Side-chain changes in a nanobody modeled against a Mucilaginibacter isomerase

The target is a peptidyl-prolyl cis-trans isomerase from Mucilaginibacter.

Target sequence: MYYQVVKPGTGAAATINSTVTVNYRGKLLNGPPFDSANGYSSPLAALVRGWQIGVPHIKAGGNIVLFVPSALGYGGASLGPIPPNSVLIFDIDLTGVK

Starting nanobody, numbered sequentially rather than by an antibody scheme: QVQLVESGGGLVQAGGSLRLSCAASGSVSRINAEGWYRQAPGKERELVAAILLLYGPTYYADSVKGRFTISRDNAKNTVYLQMNSLKPEDTAVYYCAARLKVLPQLYWGQGTQVTVSS

Structure prediction before any mutation:
């Protein structure tokens, strides 16, 4: 998996046991957006593996871009226009950690 | 978590039509994709049609293109599968499925039987 830390952030560090709050956009590497949300909150341990690996590289107030291969994303749980072996790009603003 | 309830299955003659419905409840604001799978006896479950909620693009398996149409009523949180020109090979249990935002797993309904007689 490849990632780019755009802003490291200054607040609380995210860990696998954290509940994270994010603004994010998801798109296919060569395709359209497939998802987005503002103020989305979830235990990090419940989310796709790529986020579990990637989000802890930043602190609250940070921004990271993840290039998530299929095995670390939705894998076999694909519905519709996400082809097998697709790389997913997530642009994630980490707005809160608790 | 979401609950998915299918309806509209039944027995129909070849060339006929059916419309399946799938009503979602629970954490419906978290759903980012919905679709229909089918499973014939002795076969693996296969994706038939799907829709992305954010953007609206649809997918159809080659075997149903031009005959089946997926659509969604956002106010009712209900997805539909209009099945026209039905063939005996369309006989299967049809399952509604949903994916929640950034979660790795699908949520499934209980399934509804579609039987197409020749």
């Amino acid at each position: 998996m490849y990632y780019q830390v755009v802003k490291p952030g200054t607040g609380a560090a995210a860990t696998i046991n954290s509940t994270v709050t994010v603004n994010y956009r998801g798109k296919l590497l060569n395709g359209p957006p497939f998802d987005s949300a503002n103020g989305y909150s979830s235990p990090l341990a419940a989310l796709v593996r790529g986020w579990q690996i990637g989000v802890p590289h930043i602190k609250a107030g940070g921004n990271i871009v993840l290039f998530v291969p299929s095995a670390l994303g939705y894998g076999g749980a694909s519905l519709g226009p996400i082809p097998p072996n697709s790389v997913l790009i997530f642009d994630i603003d980490l707005t809160g950690v608790k | 978590q979401v609950q998915l309830v299918e309806s509209g299955g039944g027995l129909v003659q070849a060339g006929g039509s059916l419309r399946l419905s799938c009503a979602a409840s629970g954490s419906v604001s978290r759903i980012n994709a919905e679709g229909w799978y089918r499973q014939a006896p002795g076969k693996e479950r296969e994706l038939v049609a799907a829709i992305l909620l954010l953007y609206g693009p649809t997918y159809y398996a080659d075997s149903v293109k031009g005959r089946f149409t997926i659509s969604r009523d956002n106010a009712k949180n209900t997805v539909y599968l209009q099945m026209n020109s039905l063939k005996p090979e369309d006989t299967a249990v049809y399952y509604c499925a949903a994916r929640l935002k950034v979660l790795p797993q699908l949520y499934w309904g209980q399934g509804t039987q579609v039987t197409v007689s020749s």

All structures and effects on binding are computed estimates that have not been tested experimentally.

The first candidate, Y55->N/R99->D, is predicted to bind much more weakly than the starting design. Originally, Y55 in CDR2 rests against target P32, and R99 in CDR3 against target Y74. The variant cannot be placed reliably on the target. Both changes shorten a side chain and one reverses a charge, but their effects cannot be separated. The starting design remains the incumbent.

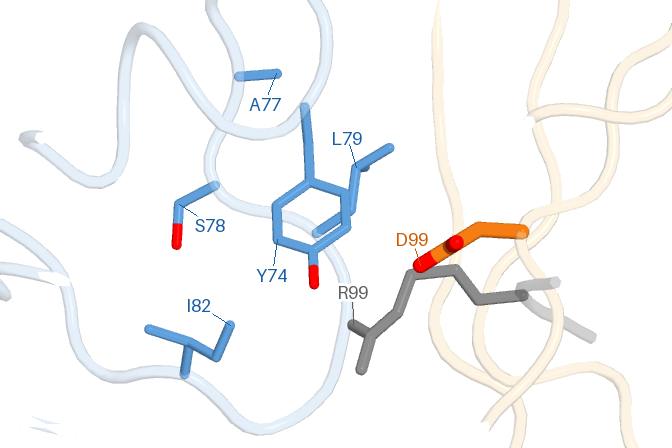
R99->D beside target Y74, A77, S78, L79 and I82, with the old side chain gray, the new one orange and target residues blue. Each close-up shows one of several predicted models, with close polar atoms joined by dashes; the text follows the consensus of the predictions, so the two can differ.

R30->T in CDR1 leaves predicted binding about the same and is not adopted. The arginine lies against target Y40, whereas threonine finds no consistent partner. Other contacts shift in both directions, and the R30 contact appears dispensable in this setting.

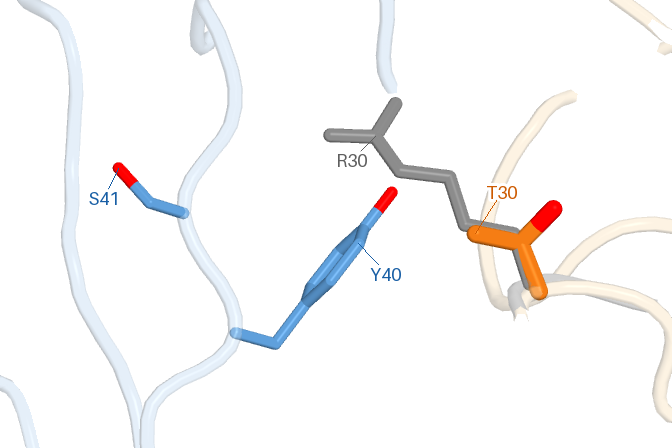
R30->T with target Y40 and S41.

The candidate P57->T/L100->M ranks higher and becomes the incumbent. In CDR2, the proline sits against target P81, which threonine only grazes. In CDR3, neither leucine nor methionine at position 100 holds a steady contact with the target. The contacts do not explain the gain, and it cannot be assigned to either change.

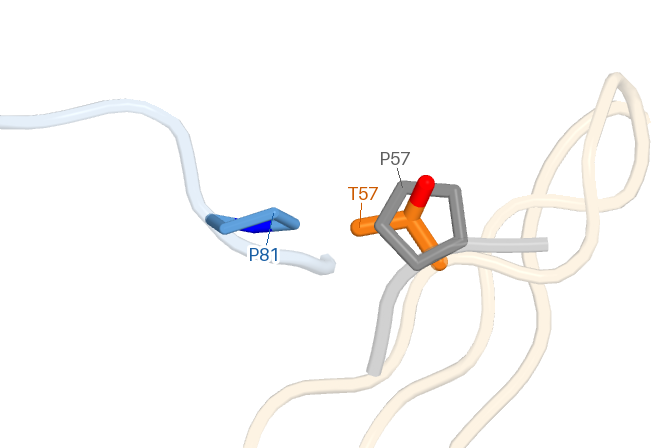
P57->T with target P81.

V102->Y in CDR3 is predicted to destabilize the complex severely and is rejected. The valine nestles among target Y24, Y40, L47 and W51, while its backbone hydrogen-bonds to target V48 and Y74. With tyrosine, no dependable binding mode emerges. A pocket that suits a compact hydrophobic side chain probably cannot admit a phenol ring.

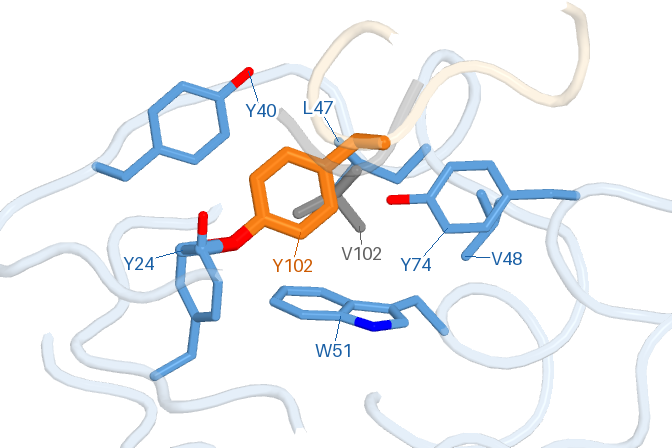
V102->Y with target Y24, Y40, L47, V48, W51 and Y74.

With V102->P/L103->E, the nanobody ranks far lower, and the incumbent stands. Proline keeps the contacts with target Y24, Y40 and W51 and the backbone bond to V48, but loses L47 and the bond to Y74. Next door in CDR3, leucine covers target A46 and L47, while glutamate only skims the area. A carboxylate seems ill suited to that nonpolar patch, although either change could be responsible.

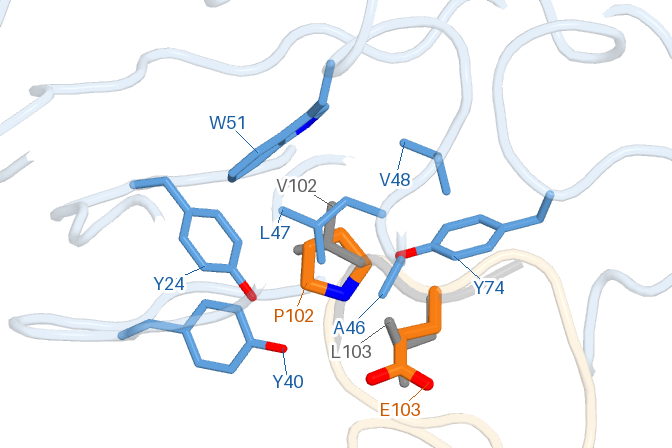
V102->P/L103->E with target Y24, Y40, A46, L47, V48, W51 and Y74.

K101->D in CDR3 is predicted to diminish binding and is set aside. The lysine forms a salt bridge with target D35, hydrogen-bonds to the backbone of S36, and contacts A37 and Y40. Aspartate still touches Y40 and gains a backbone bond to target Y74, but loses the D35 and S36 interactions. Those probably depend on the long reach and positive charge of lysine.

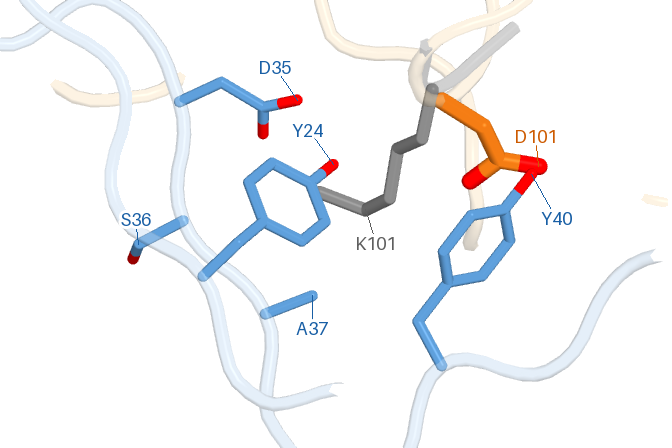
K101->D with target Y24, D35, S36, A37 and Y40.

R99->K makes little difference to the ranking, so arginine stays. Lysine preserves the contact with target Y74 and adds one with L79. Elsewhere, binder R30 gains a hydrogen bond and binder N32 loses one. Either long, basic side chain appears acceptable here.

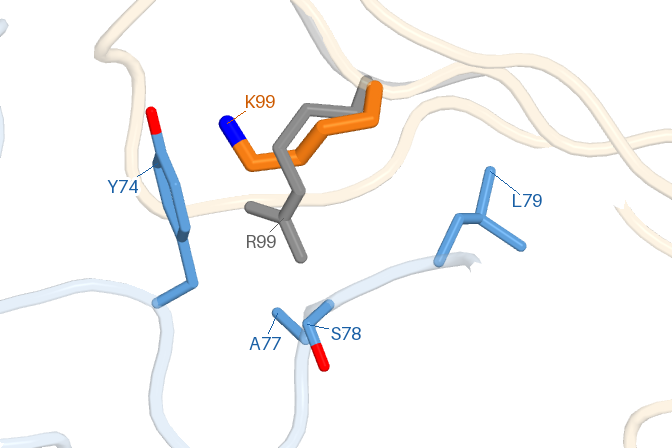
R99->K with target Y74, A77, S78 and L79.

The K101->E candidate is predicted to bind more weakly than the incumbent and is dropped. Glutamate hydrogen-bonds to target Y40, but the salt bridge to D35 and the bond to S36 again disappear. Being longer than aspartate does not rescue it, which suggests that reach alone cannot replace the lysine amine.

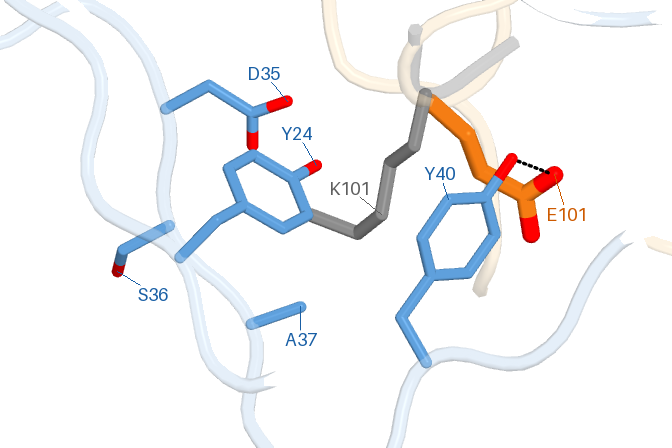
K101->E with target Y24, D35, S36, A37 and Y40.

A33->I/L103->R is predicted to stabilize the complex, and this candidate takes over as incumbent. In CDR1, alanine touches only target L79, whereas isoleucine also reaches P81, plausibly filling more of that hydrophobic surface. At position 103, arginine gives up target L47 but keeps A46 and adds a hydrogen bond to S42. Its aliphatic stem and polar tip may suit this mixed site. Neither change is tested alone, so the gain belongs to the pair.

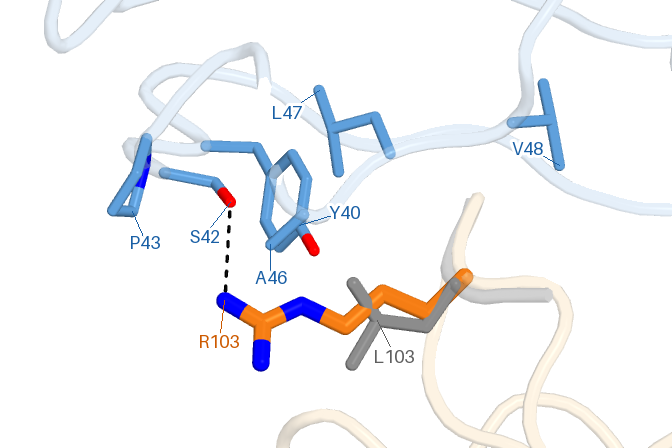
L103->R with target Y40, S42, P43, A46, L47 and V48.

N32->L in CDR1 is predicted to boost binding and is carried forward in a new incumbent. The asparagine touches target D35, but its hydrogen bond to that residue was lost with the preceding pair of changes. Leucine keeps the contact and extends to target F34 and Y74. Replacing an amide that lacks a bonding partner on the target with a hydrophobic group beside two aromatic rings probably explains the gain, despite a few contacts lost elsewhere.

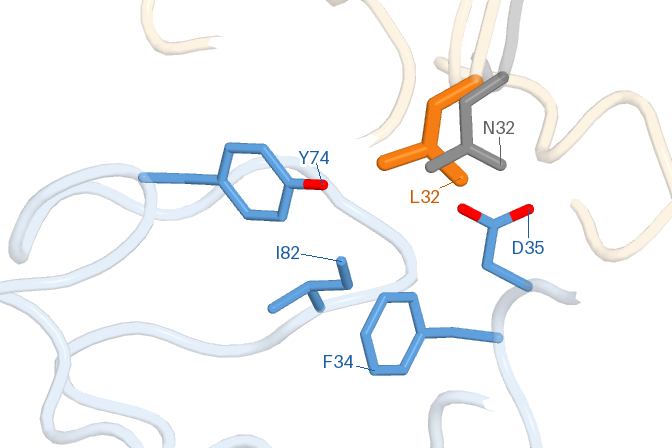
N32->L with target F34, D35, Y74 and I82.

L52->S in CDR2 ranks lower, and leucine is retained. The leucine spans target F34 and P81, while serine reaches only P81. The small, polar replacement likely leaves a gap against the phenylalanine ring.

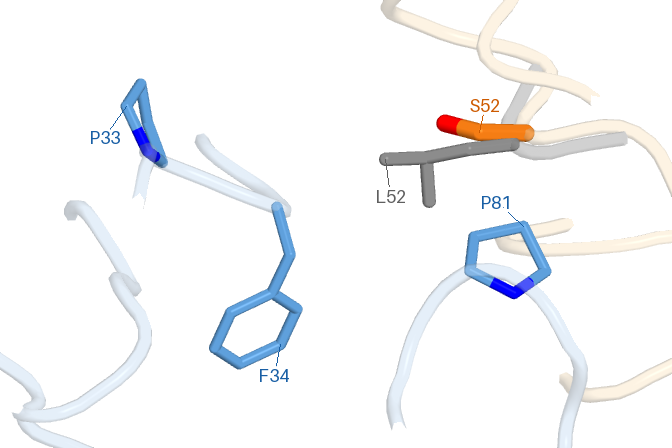
L52->S with target P33, F34 and P81.

For K101->Q, the prediction is much weaker binding, and the incumbent is kept. Glutamine only brushes target Y24 and D35, with no salt bridge and none of the lysine's hydrogen bonds to S36 and Y40. Since a neutral residue also fares poorly, charge repulsion cannot be the whole explanation at this position. The common factor appears to be loss of the positive group that pairs with D35.

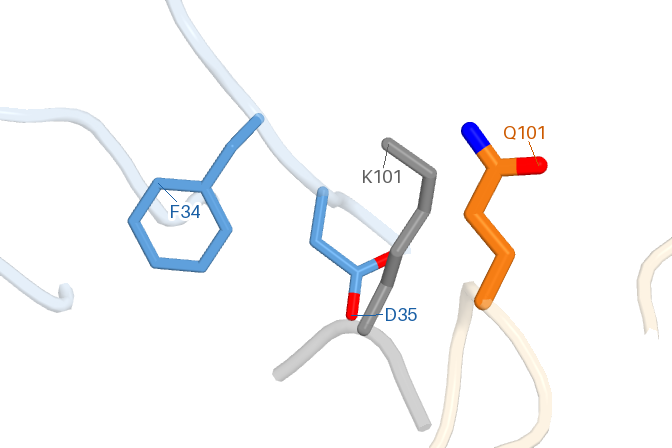
K101->Q with target F34 and D35, the old binder laid onto the new pose.

M100->F/P104->K in CDR3 is predicted to diminish binding and is not kept. Position 100 has only marginal contact with target Y74 before and after. P104 sits against target V48, which lysine scarcely reaches. Losing the proline may cost both nonpolar contact and loop rigidity, but an effect of the phenylalanine cannot be excluded.

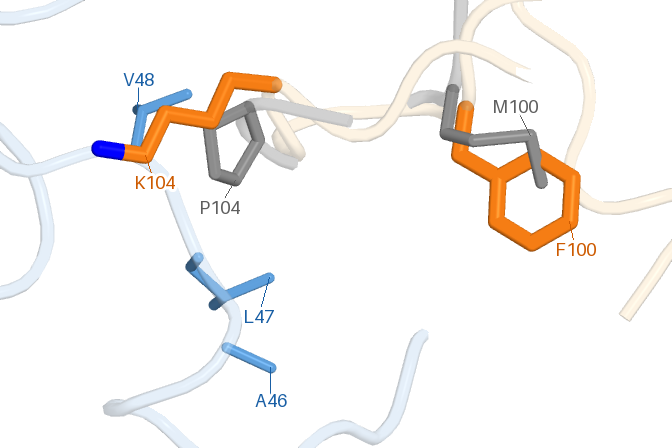
P104->K/M100->F with target A46, L47 and V48.

The combination Y59->M/M100->V ranks far below the incumbent and is discarded. In CDR2, methionine touches target G80 and P81 just as tyrosine does. Position 100 exchanges a faint contact with target Y74 for a faint one with Y40, and framework L47 of the binder loses touch with target L79. These modest differences do not account for so large a drop or show which change causes it.

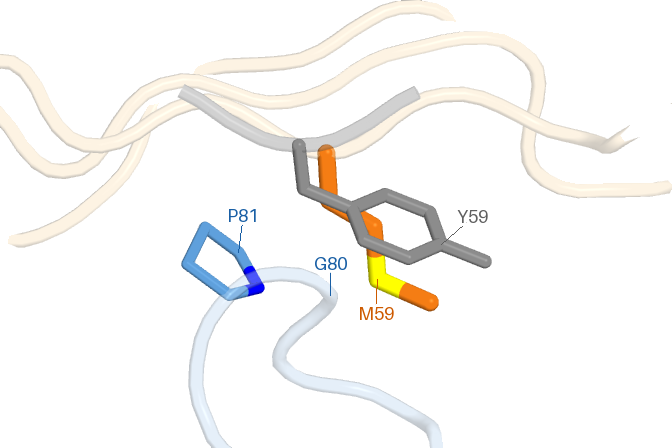
Y59->M with target G80 and P81.

On its own, V102->P is predicted to destabilize the complex greatly, so valine stays. Proline again retains target Y24, W51 and the backbone bond to V48, and it picks up Y40, but it loses L47 and the backbone bond to Y74. Its ring removes the backbone NH and restricts the loop, which may prevent a proper fit. This change alone could therefore account for the earlier result with V102->P/L103->E.

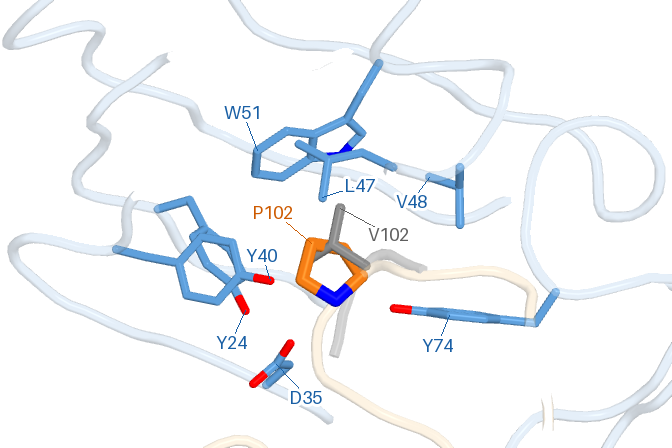
V102->P with target Y24, D35, Y40, L47, V48, W51 and Y74.

L54->Q in CDR2 has no appreciable effect on predicted binding and is not taken up. Leucine lies against target D35 and S36, whereas glutamine hydrogen-bonds to both the side chain and backbone of S36. Binder L47 and R99 meanwhile lose contact with target L79. The new bonds may simply offset the lost packing.

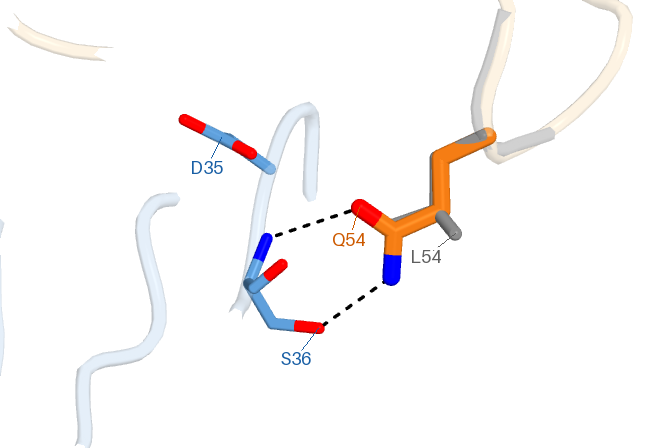
L54->Q with target D35 and S36.

L32->V/T57->F is predicted to bind far more weakly, leaving the incumbent in place. Before the changes, L32 meets target F34, D35 and Y74, and T57 meets target P81. Afterward, the nanobody has no trustworthy placement. Valine may be too short or phenylalanine too bulky, and the pair does not distinguish these possibilities.

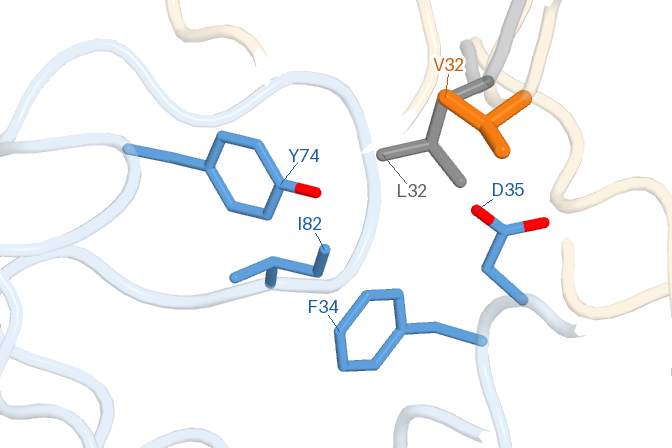
L32->V with target F34, D35, Y74 and I82.

A50->R in CDR2 ranks much lower and is rejected. The alanine makes only light contact with target L79, G80 and P81, and with arginine the model yields no credible complex. Light contact need not mean spare room: a long, charged side chain probably crowds this nonpolar loop.

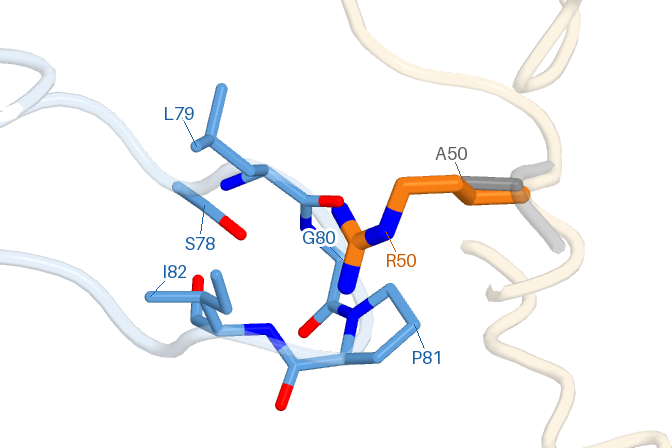
A50->R with target S78, L79, G80, P81 and I82, the variant laid onto the earlier design's pose.

The best design overall carries N32->L/A33->I/P57->T/L100->M/L103->R. It is predicted to bind much more tightly than the starting nanobody, with a confidently modeled interface.

Final sequence: QVQLVESGGGLVQAGGSLRLSCAASGSVSRILIEGWYRQAPGKERELVAAILLLYGTTYYADSVKGRFTISRDNAKNTVYLQMNSLKPEDTAVYYCAARMKVRPQLYWGQGTQVTVSS

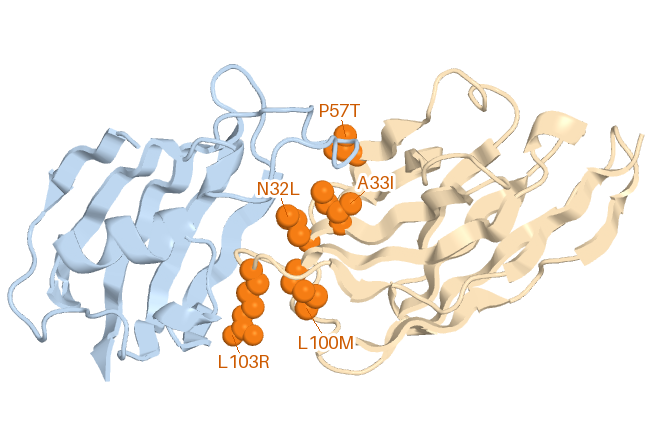
The final complex, with the target pale blue, the binder pale orange and side chains that differ from the start as orange spheres.

The predictions favor a binder anchored by two adjacent CDR3 residues: K101, which pairs with target D35 and bonds to the S36 backbone, and V102, which fits among target Y24, L47 and W51 while bonding to V48 and Y74 through its backbone. They also favor leucines at binder positions 32 and 52 against target F34. Support for binder I33 at the target L79 to I82 loop, R103 at target S42 and A46, and P104 at target V48 comes only from paired changes, as does support for T57, M100 and Y59. Binder position 99 accepts arginine or lysine, and positions 30 and 54 tolerate the neutral polar replacements tried. The predictions argue against acidic residues or glutamine at 101, tyrosine or proline at 102, serine at 52, and a large, charged residue in place of A50.